User: The antibody covers a patch on a bacterial PqqD family protein where the faces of two helices meet a strand and the loops beside it. These are the sequences I have.
Target: MAERTQPNKICRPREDLGIERIEDDLLILDKRNQKVHQLNTTASVIWANIIAGQETDGIVREIVETFDISPEVASQDVTRIVDEFCALGLLENPAEHSNH
Starting antibody, heavy and light variable domains: VH: EVQLVESGGGLIQPGGSLRLSCAASGLTLSDSSMHWVRQAPGKGLEWVSVLLKGGNARYADSVKGRFTISRNNSKNTLYLQMNSLRAEDTAIYYCARLSSSGLDSWGQGTLVTVSS VL: DIQMTQSPSSVSASVGDRVTITCRASQGIYSFVAWYQQKPGKAPQLLIYAASNLQSGVPPRFSGSGSGTDFTLTITSLQPEDFASYYCQQDFFPPPLTFGGGTKVEIK

A model of the two together, with the target as the first chain:
Amino acid sequence: MAERTQPNKICRPREDLGIERIEDDLLILDKRNQKVHQLNTTASVIWANIIAGQETDGIVREIVETFDISPEVASQDVTRIVDEFCALGLLENPAEHSNH
Amino acid sequence: EVQLVESGGGLIQPGGSLRLSCAASGLTLSDSSMHWVRQAPGKGLEWVSVLLKGGNARYADSVKGRFTISRNNSKNTLYLQMNSLRAEDTAIYYCARLSSSGLDSWGQGTLVTVSS
Amino acid sequence: DIQMTQSPSSVSASVGDRVTITCRASQGIYSFVAWYQQKPGKAPQLLIYAASNLQSGVPPRFSGSGSGTDFTLTITSLQPEDFASYYCQQDFFPPPLTFGGGTKVEIK
């Protein structure tokens, strides 16, 4: 079990984040790391859909409908923004968290 | 002081079209997230549509493809174009402004009746 | 879409009673819940935002609590002007901003 390679992380939002709204945008308060992240509208929509348990294709569809952009552009934006959430430590691997 | 006044409601046959207006004073529509909410007679509130501050729109599934939200900034007026109307679209339609404090300003509503 | 399940659908109460209305979200929405009061023939009015903050001008007998999925509106001493319909709404962002089914508070 300890020798498993993880080609992809199973990511979900951390439960210790503070979330506030500023007009049409979300503000994420990361007290653990003493950081504040202001999400633009696109990133806010993506964050909300991740919380809803949507998969990448569902998120891309929502972005296409919300912002009236091509599926190719939406897919690139979703991938980039999800990668940024992971890099910022806002998403967490549930398998590591559920070791009980 | 914020005032929102809806107009354009009336009686229409199924399949018809109406355009609702919401005239705003005391706020600038382009600075706000503006919503339409409807209430069928004797029923609860149903969210219908939003025009986001940046000009992008979202719709409830029940109206998607039939309704179009828009605004005219020089007239400070929000619109809801309703096409292919159905009996189940019968409701009082409210416009409302979303702030960081929720939907904190509402108009008094305009009645749309869709019946044969 | 996020469903908001509101209960009870109605309550009969007397002036001075404590009334509790609950709302459950189909997923976690942090504290992005608003509560509205609607009197017959009138537009709704915002009472509480962000689960627990009173809108300006709202009497302190109204209070809200909860986070995540379970939310409560409490009226600690019901007054004659409080007989109305009450709606919870998730305003997590972005729309749709779904409403609960409503609670009618009636005079016993």
What does that patch offer a binder?

Expert: Two kinds of surface. One is acidic: target E23 and D24 in a loop, D25 in the strand, and E62 and E65 on a helix, with T66 and F67 just beyond. The other is mostly nonpolar: target V45, A48, I51 and A52 on a helix, with I19 and L26 from the strands. Target R21 adds a positive charge between them.

The starting heavy chain faces the acids. K53 pairs with target E23, R58 with E62, and K64 with E65. The light chain covers the nonpolar part with Y30, F32, F92, F93 and P94, while its D91 pairs with target R21. Residues are numbered straight along each chain, not by an antibody scheme. Nothing here has been tested at the bench: the structures are modelled, and each effect is called from how favorably a structure prediction model judges the interface.

User: Start with heavy L52K + S101T. Would that mutant be a stronger or a weaker candidate for binding the target?

Expert: Weaker, by the prediction, so the starting antibody remains the working design. L52 is in CDR-H2 and rests against target D24; S101, in CDR-H3, has no steady contact. Lysine might seem a natural partner for an aspartate, yet the mutant's modelled placement is too uncertain to read contacts from. They don't explain the drop, and the two mutations can't be separated.

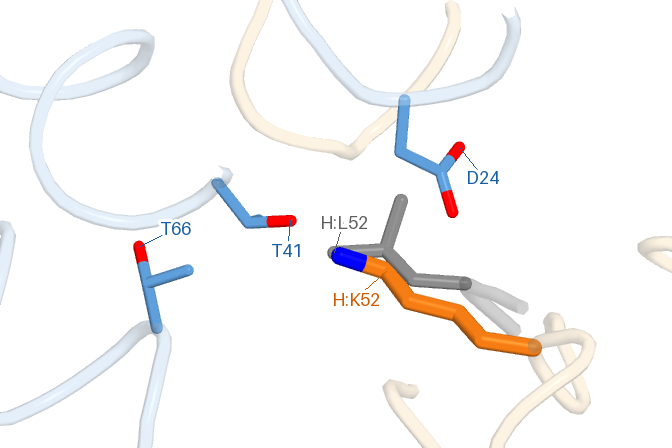
Heavy L52K near target D24, T41 and T66, with the old side chain gray, the new one orange and the target's residues blue. Only one of the repeated predictions is pictured each time, with dashes for its possible hydrogen bonds; only those that persist from model to model count as bonds in the text.

User: Tell me what heavy S100W + light F92V does to affinity for the target.

Expert: It lowers it, according to the model, and the working design stays. S100 is a small CDR-H3 residue lying loosely near target R21, I22 and E23. F92, in CDR-L3, lies against target A48 and I51. The mutant puts a very large side chain where a small one sat, and a smaller one where an aromatic ring sat. A poorer fit is a fair inference, but its contacts can't be read reliably, and either mutation could be responsible.

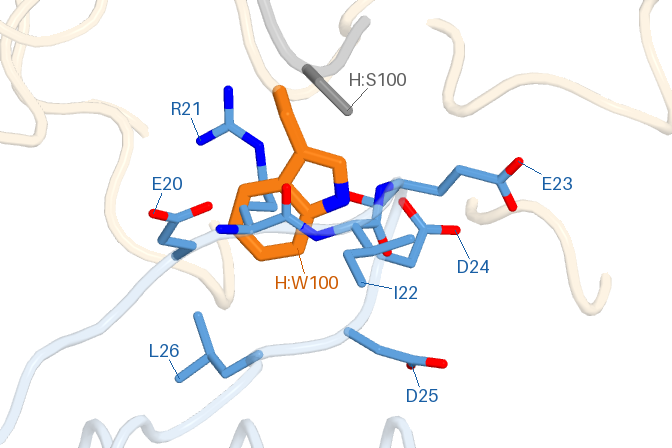
Heavy S100W, laid onto the earlier design's pose, near target E20, R21, I22, E23, D24, D25 and L26.

User: How does heavy L98Y + light Q27L change affinity for the target?

Expert: It probably leaves it unchanged, so the working design isn't replaced. In CDR-H3, Y98 keeps the contact with target R21 that L98 had. In CDR-L1, Q27 touches target A52, and L27 reaches I51 as well. That extra nonpolar contact brings no predicted gain for the pair.

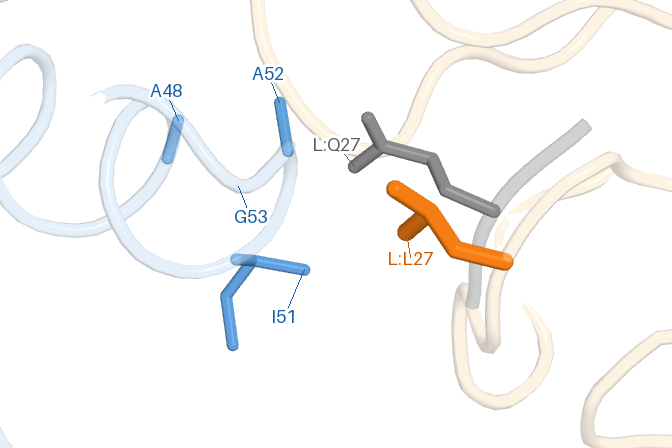
Light Q27L near target A48, I51, A52 and G53.

User: Would you expect light P94I + P96Y to loosen this binder's hold on the target?

Expert: No, the prediction is that it tightens it, and this mutant becomes the working design. Both positions are in CDR-L3. P94 touches only target V45, whereas I94 also reaches D24 and S44. P96 has no steady contact, while Y96 lies against target E62 and hydrogen-bonds to it.

Other contacts shift too. Heavy R58 now reaches target E65, and the side chain of heavy S100 hydrogen-bonds to the backbone of E23, but heavy L98 loses R21 and light Y30 loses I51. The likely benefit is the fuller contact made by the two new side chains, though their shares can't be split.

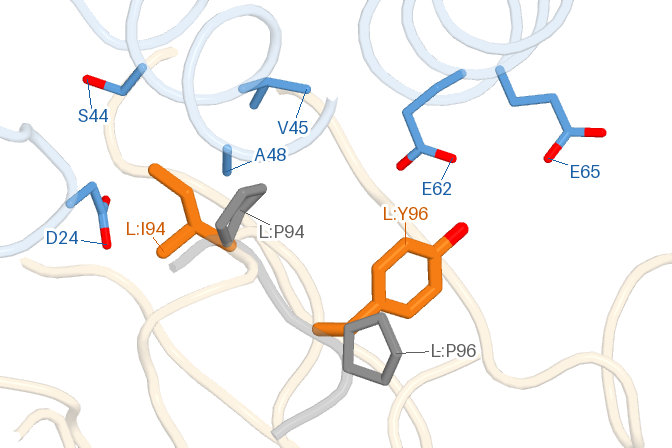
Light P94I and P96Y near target D24, S44, V45, A48, E62 and E65.

User: Can you tell me whether heavy S101R + light Y96F improves or worsens binding to the target?

Expert: Neither; it is predicted to be neutral, and the working design stands. F96 lacks tyrosine's hydroxyl, so the hydrogen bond to target E62 goes and only a loose contact remains. R101 comes no more than loosely near target R21. Meanwhile heavy L98 regains R21 and light Y30 regains I51. The hydrogen bond from Y96 therefore may not be essential, unless those gains are covering for its loss.

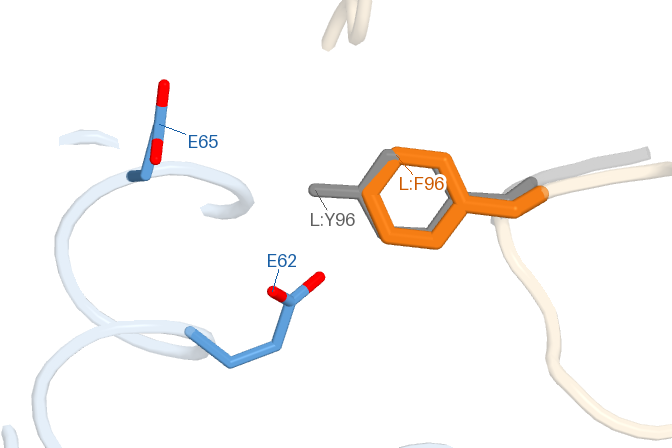
Light Y96F near target E62 and E65.

User: Would the heavy A57L + S99G mutant be a stronger or a weaker candidate for binding the target?

Expert: Neither; the model treats it as equivalent, and the working design is kept. A57, in CDR-H2, lies at the fringe near target E65 and T66, and the larger leucine gets no firmer hold there. S99, in CDR-H3, is loosely near target R21 and E23; G99 stays near E23 only. Both sites look peripheral, which fits the small effect.

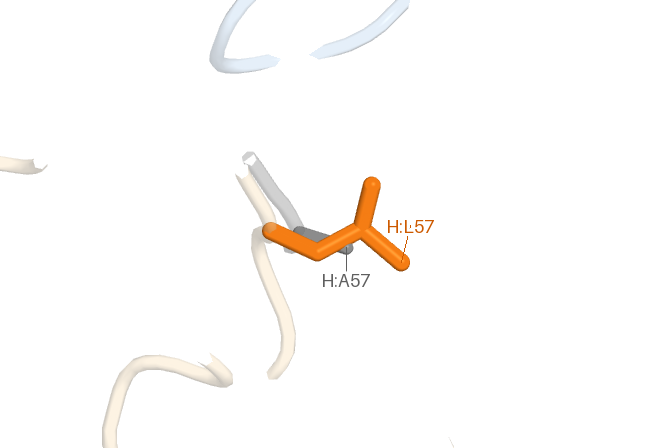
Heavy A57L, with no target residue close enough to be drawn.

User: Tell me what heavy S33F + R58N does to affinity for the target.

Expert: It lowers it, and by a large margin in the prediction, so the mutant is dropped. In the working design, S33 in CDR-H1 hydrogen-bonds to target D24. R58 in CDR-H2 forms salt bridges with both E62 and E65 and hydrogen-bonds to T66. Asparagine is shorter and uncharged, so it can't replace those salt bridges. That probably matters, but S33F may add to the damage, and the mutant's own contacts are too uncertain to settle it.

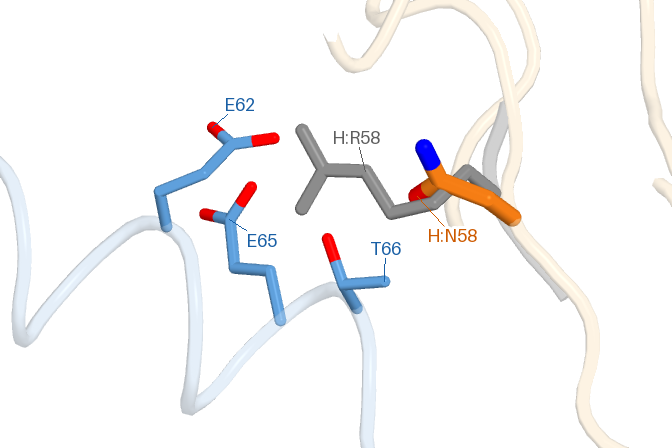
Heavy R58N, laid onto the earlier design's pose, near target E62, E65 and T66.

User: How does heavy R58Y + S101W change affinity for the target?

Expert: It probably lowers it, again by a lot, and the working design is unchanged. Tyrosine is large and can hydrogen-bond, but it has no positive charge to offer target E62 and E65. W101 is a bulky newcomer at a CDR-H3 site with no steady contact, so it can't be cleared of blame. The model doesn't place this mutant dependably either.

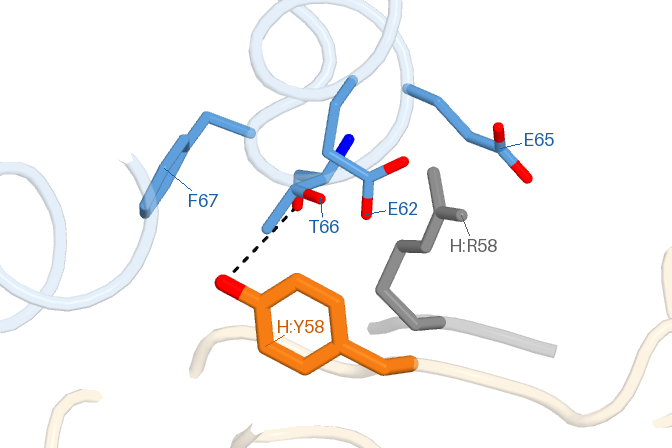
Heavy R58Y near target E62, E65, T66 and F67.

User: Would you expect heavy L52N + light P95L to loosen this binder's hold on the target?

Expert: No, the hold is predicted to be unchanged, and the working design carries on. L52 now makes only loose contact with target D24, T41 and T66, and N52 stays loosely near the first two. In CDR-L3, P95 goes from loose contacts to a leucine resting against target D24 and T41. Against that, heavy R58 loses its packing against E65 and light F93 loses A48. Gains and losses may simply offset each other.

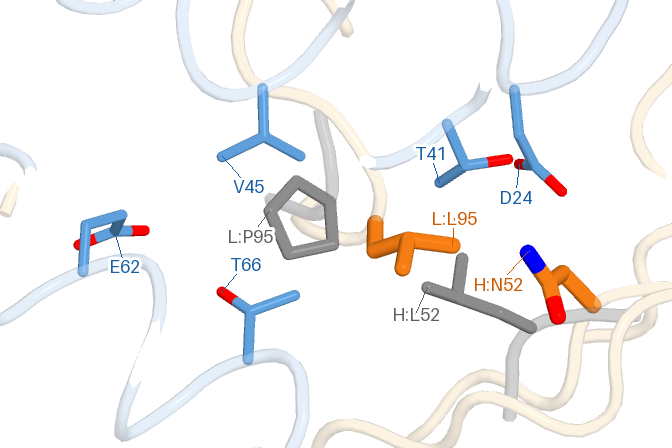
Light P95L and heavy L52N near target D24, T41, V45, E62 and T66.

User: Can you tell me whether heavy L98F + light D91N improves or worsens binding to the target?

Expert: It improves it, by the prediction, and this mutant is the new working design. L98 had only loose contact with target R21 and D24, while F98 lies firmly against R21 and E23. N91 gives up the aspartate's salt bridge with R21, but its backbone now hydrogen-bonds to that same residue. The broader contact from phenylalanine is a plausible source of the gain, though nothing here isolates it from D91N.

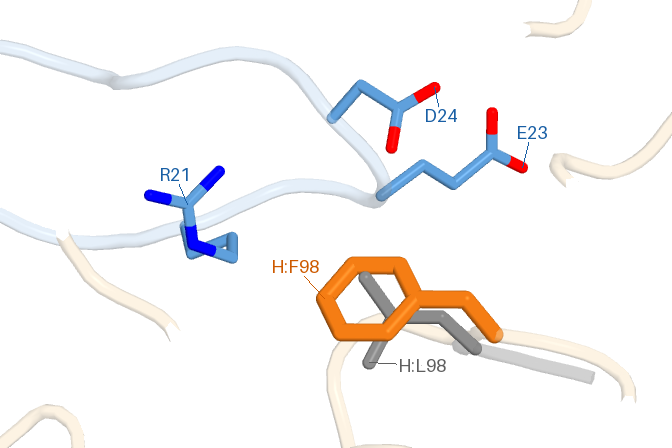
Heavy L98F near target R21, E23 and D24.

User: Would the light N91D + F93S mutant be a stronger or a weaker candidate for binding the target?

Expert: Weaker, and far weaker in the prediction, so the working design keeps N91 and F93. D91 holds its backbone hydrogen bond to target R21 and also rests against it. F93 is different: its ring lies against target A48 and A52, and the small, polar S93 has no steady contact at all. Losing that nonpolar cover is the likelier cause, but heavy S100 also loses its hydrogen bond to the backbone of E23.

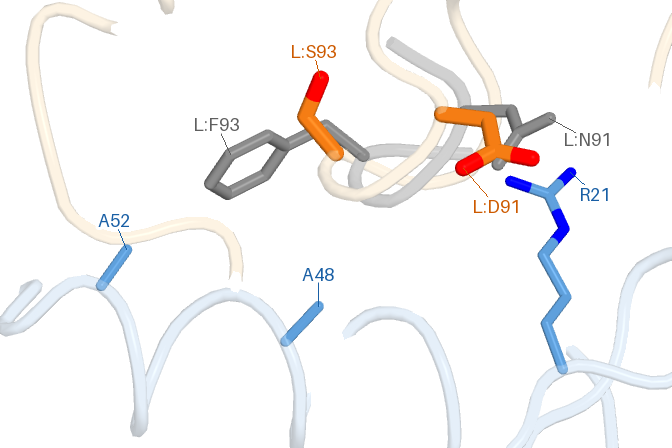
Light N91D and F93S near target R21, A48 and A52.

User: Tell me what heavy R58Q + light P95E does to affinity for the target.

Expert: It lowers it, the model suggests, and the working design stays. Q58 is polar but uncharged, and it keeps none of arginine's steady contacts with target E62, E65 and T66. P95 had been resting on T66, whereas E95 ends up close to target E72, a like charge. The whole binder shifts, and heavy F98 loses E23. Poorer charge matching is a reasonable inference for the pair, without saying which mutation weighs more.

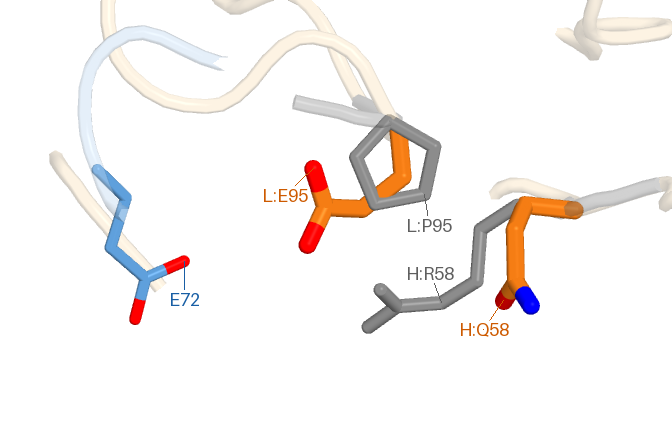
Light P95E with heavy R58Q, the old binder laid onto the new pose, near target E72.

User: How does heavy R58E + light F92E change affinity for the target?

Expert: It probably lowers it a great deal, so neither mutation is kept. R58 is the positive partner of target E62 and E65, and glutamate there would set negative against negative. F92 lies on target A48 and I51, where a charged side chain is also a poor match. Both changes look unfavorable on charge grounds, but the modelled placement is too unsure to show what each one does.

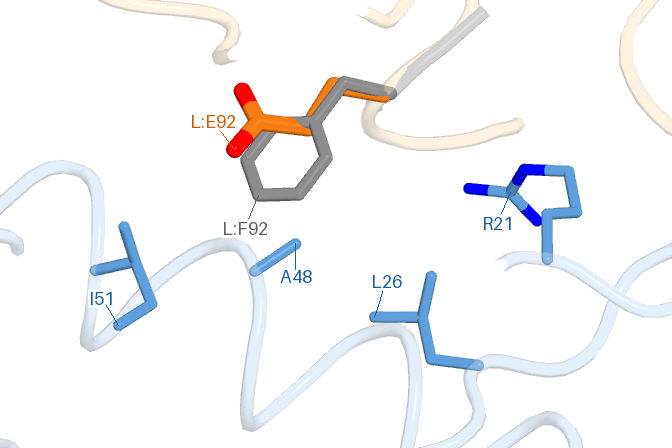
Light F92E, laid onto the earlier design's pose, near target R21, L26, A48 and I51.

User: Would you expect heavy S100N + light F32Y + F93R to loosen this binder's hold on the target?

Expert: Yes, it is predicted to loosen it severely, and the working design is retained. S100 hydrogen-bonds to the backbone of target E23. F32, in CDR-L1, covers I19, E20, R21 and L26, and F93 covers A48 and A52. Putting a charged arginine against those two alanines is the most obvious mismatch. Still, three mutations arrive together, and no dependable contacts are available for the mutant.

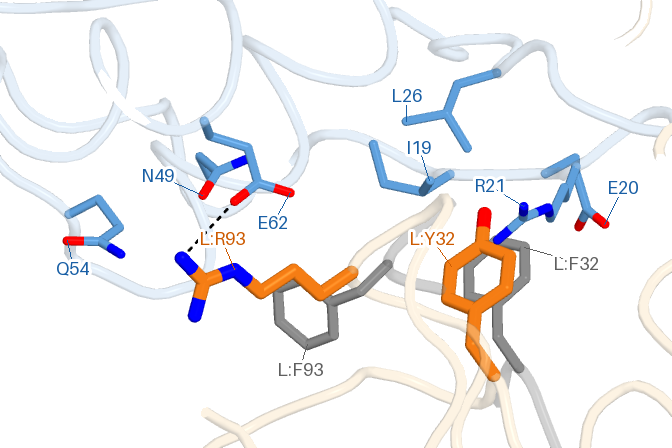
Light F32Y and F93R near target I19, E20, R21, L26, N49, Q54 and E62.

User: Can you tell me whether heavy S100T + light Y30F + F92S improves or worsens binding to the target?

Expert: It worsens it, by a large predicted margin, and the working design holds. T100 and F30 are modest changes in size, while F92S swaps a ring lying on target A48 and I51 for a small polar group. That loss of nonpolar surface is the leading suspect. It remains a suspicion, since the mutant's contacts can't be trusted and the mutations aren't tested apart.

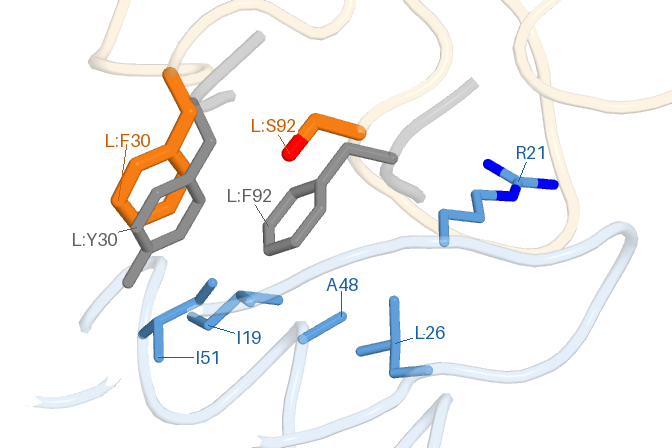
Light Y30F and F92S near target I19, R21, L26, A48 and I51.

User: Would the heavy N56T + light F92M mutant be a stronger or a weaker candidate for binding the target?

Expert: Neither; it is predicted to be equivalent, so the working design isn't replaced. M92 keeps the backbone hydrogen bond to target R21 and the contacts with A48 and I51, and adds A52. In CDR-H2, T56 keeps F67 and adds T66. Methionine is nonpolar and fairly large, which may be why it can stand in for phenylalanine here.

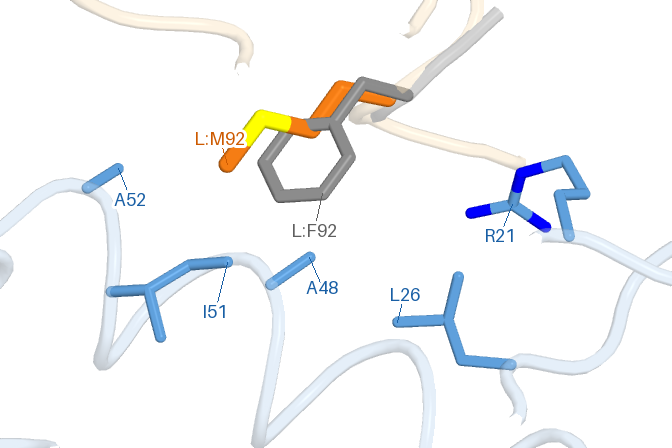
Light F92M near target R21, L26, A48, I51 and A52.

User: Tell me what heavy G102P + light F32L + F92L does to affinity for the target.

Expert: It raises it, in the model's view, and the mutant becomes the working design. The contacts don't make the reason obvious. L32 keeps target E20 and R21 but gives up I19 and L26. L92 keeps A48 and gains L26, but loses I51 and the backbone hydrogen bond to R21. P102, in CDR-H3, has no steady contact, and neither did G102. Elsewhere, light Q27 reaches A52 and light I94 reaches R21. Both leucines stay nonpolar, which suits the surface, but the gain belongs to the trio.

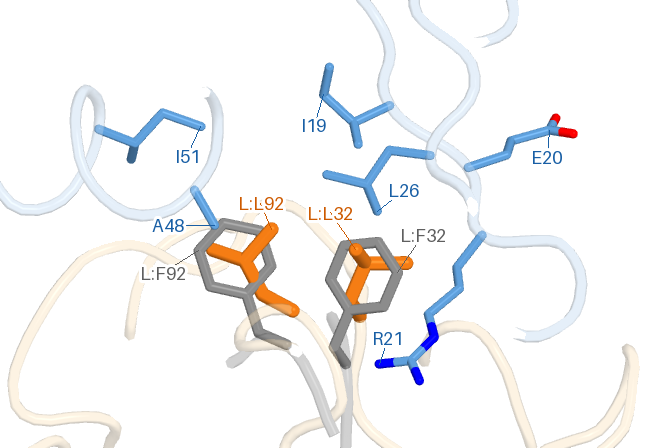
Light F32L and F92L near target I19, E20, R21, L26, A48 and I51.

User: How does light S31K + N91D change affinity for the target?

Expert: It probably raises it, and this mutant replaces the working design. D91 keeps the backbone hydrogen bond to target R21 and now rests against that residue too. A negative side chain beside an arginine is a sensible charge match. K31, in CDR-L1, makes no steady contact, just like S31, so any contribution from it is unexplained. Light I94 also gains target D25.

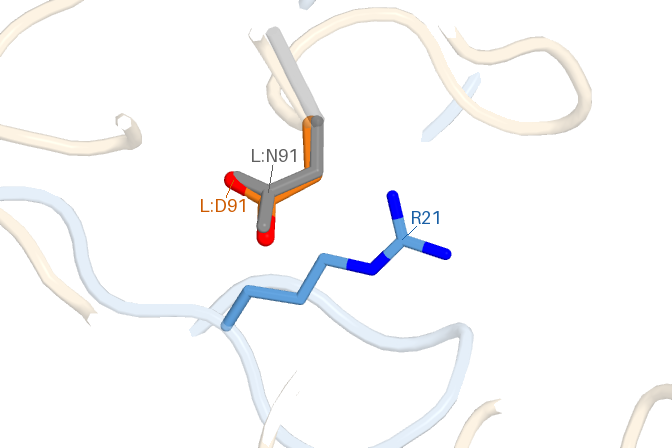
Light N91D near target R21.

User: Which design comes out on top overall, and what is its sequence?

Expert: That last mutant, which is predicted to be far better than the starting antibody. It carries heavy L98F + G102P and light S31K + F32L + F92L + P94I + P96Y; light D91 is back to its starting identity.
Best design, heavy and light variable domains: VH: EVQLVESGGGLIQPGGSLRLSCAASGLTLSDSSMHWVRQAPGKGLEWVSVLLKGGNARYADSVKGRFTISRNNSKNTLYLQMNSLRAEDTAIYYCARFSSSPLDSWGQGTLVTVSS VL: DIQMTQSPSSVSASVGDRVTITCRASQGIYKLVAWYQQKPGKAPQLLIYAASNLQSGVPPRFSGSGSGTDFTLTITSLQPEDFASYYCQQDLFIPYLTFGGGTKVEIK

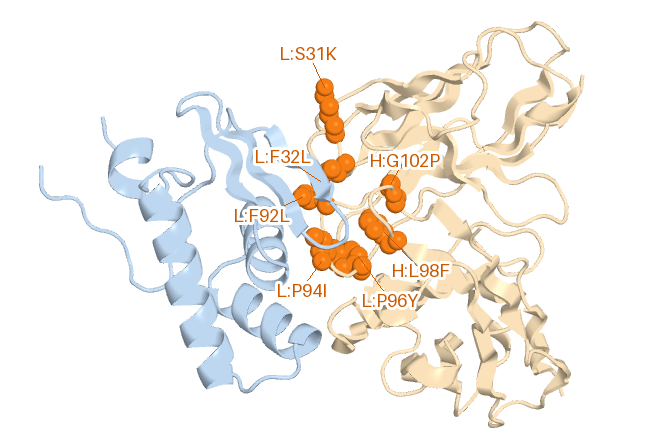
The whole final complex, with the target pale blue, the binder pale orange and the side chains that differ from the start shown as orange spheres.

User: So what does this target want from a binder?

Expert: The predictions favor matching its two surfaces separately. Against the acids, keep a positive charge at heavy R58, which bridges target E62 and E65. Asparagine, tyrosine, glutamine and glutamate there all appear in weaker mutants, though never alone. Heavy K53 and K64 also pair with acids, but neither is varied.

Against the helix, keep light 93 aromatic: the mutants with serine or arginine there fare far worse, again alongside other changes. Light 92 wants a sizeable nonpolar side chain. Leucine is in a winning mutant and methionine in a neutral one, while valine, serine and glutamate all come with losses. Isoleucine at light 94 touches both surfaces, and it arrives in a gain shared with Y96.

Around target R21, phenylalanine at heavy 98 comes with a gain and tyrosine with no change. Light 91 works as aspartate or asparagine. Heavy S100 is best left small, since tryptophan, asparagine and threonine all appear in losing mutants, though none is isolated.

Above all, avoid acids facing the target's acids, and charged or small polar groups on its nonpolar helix.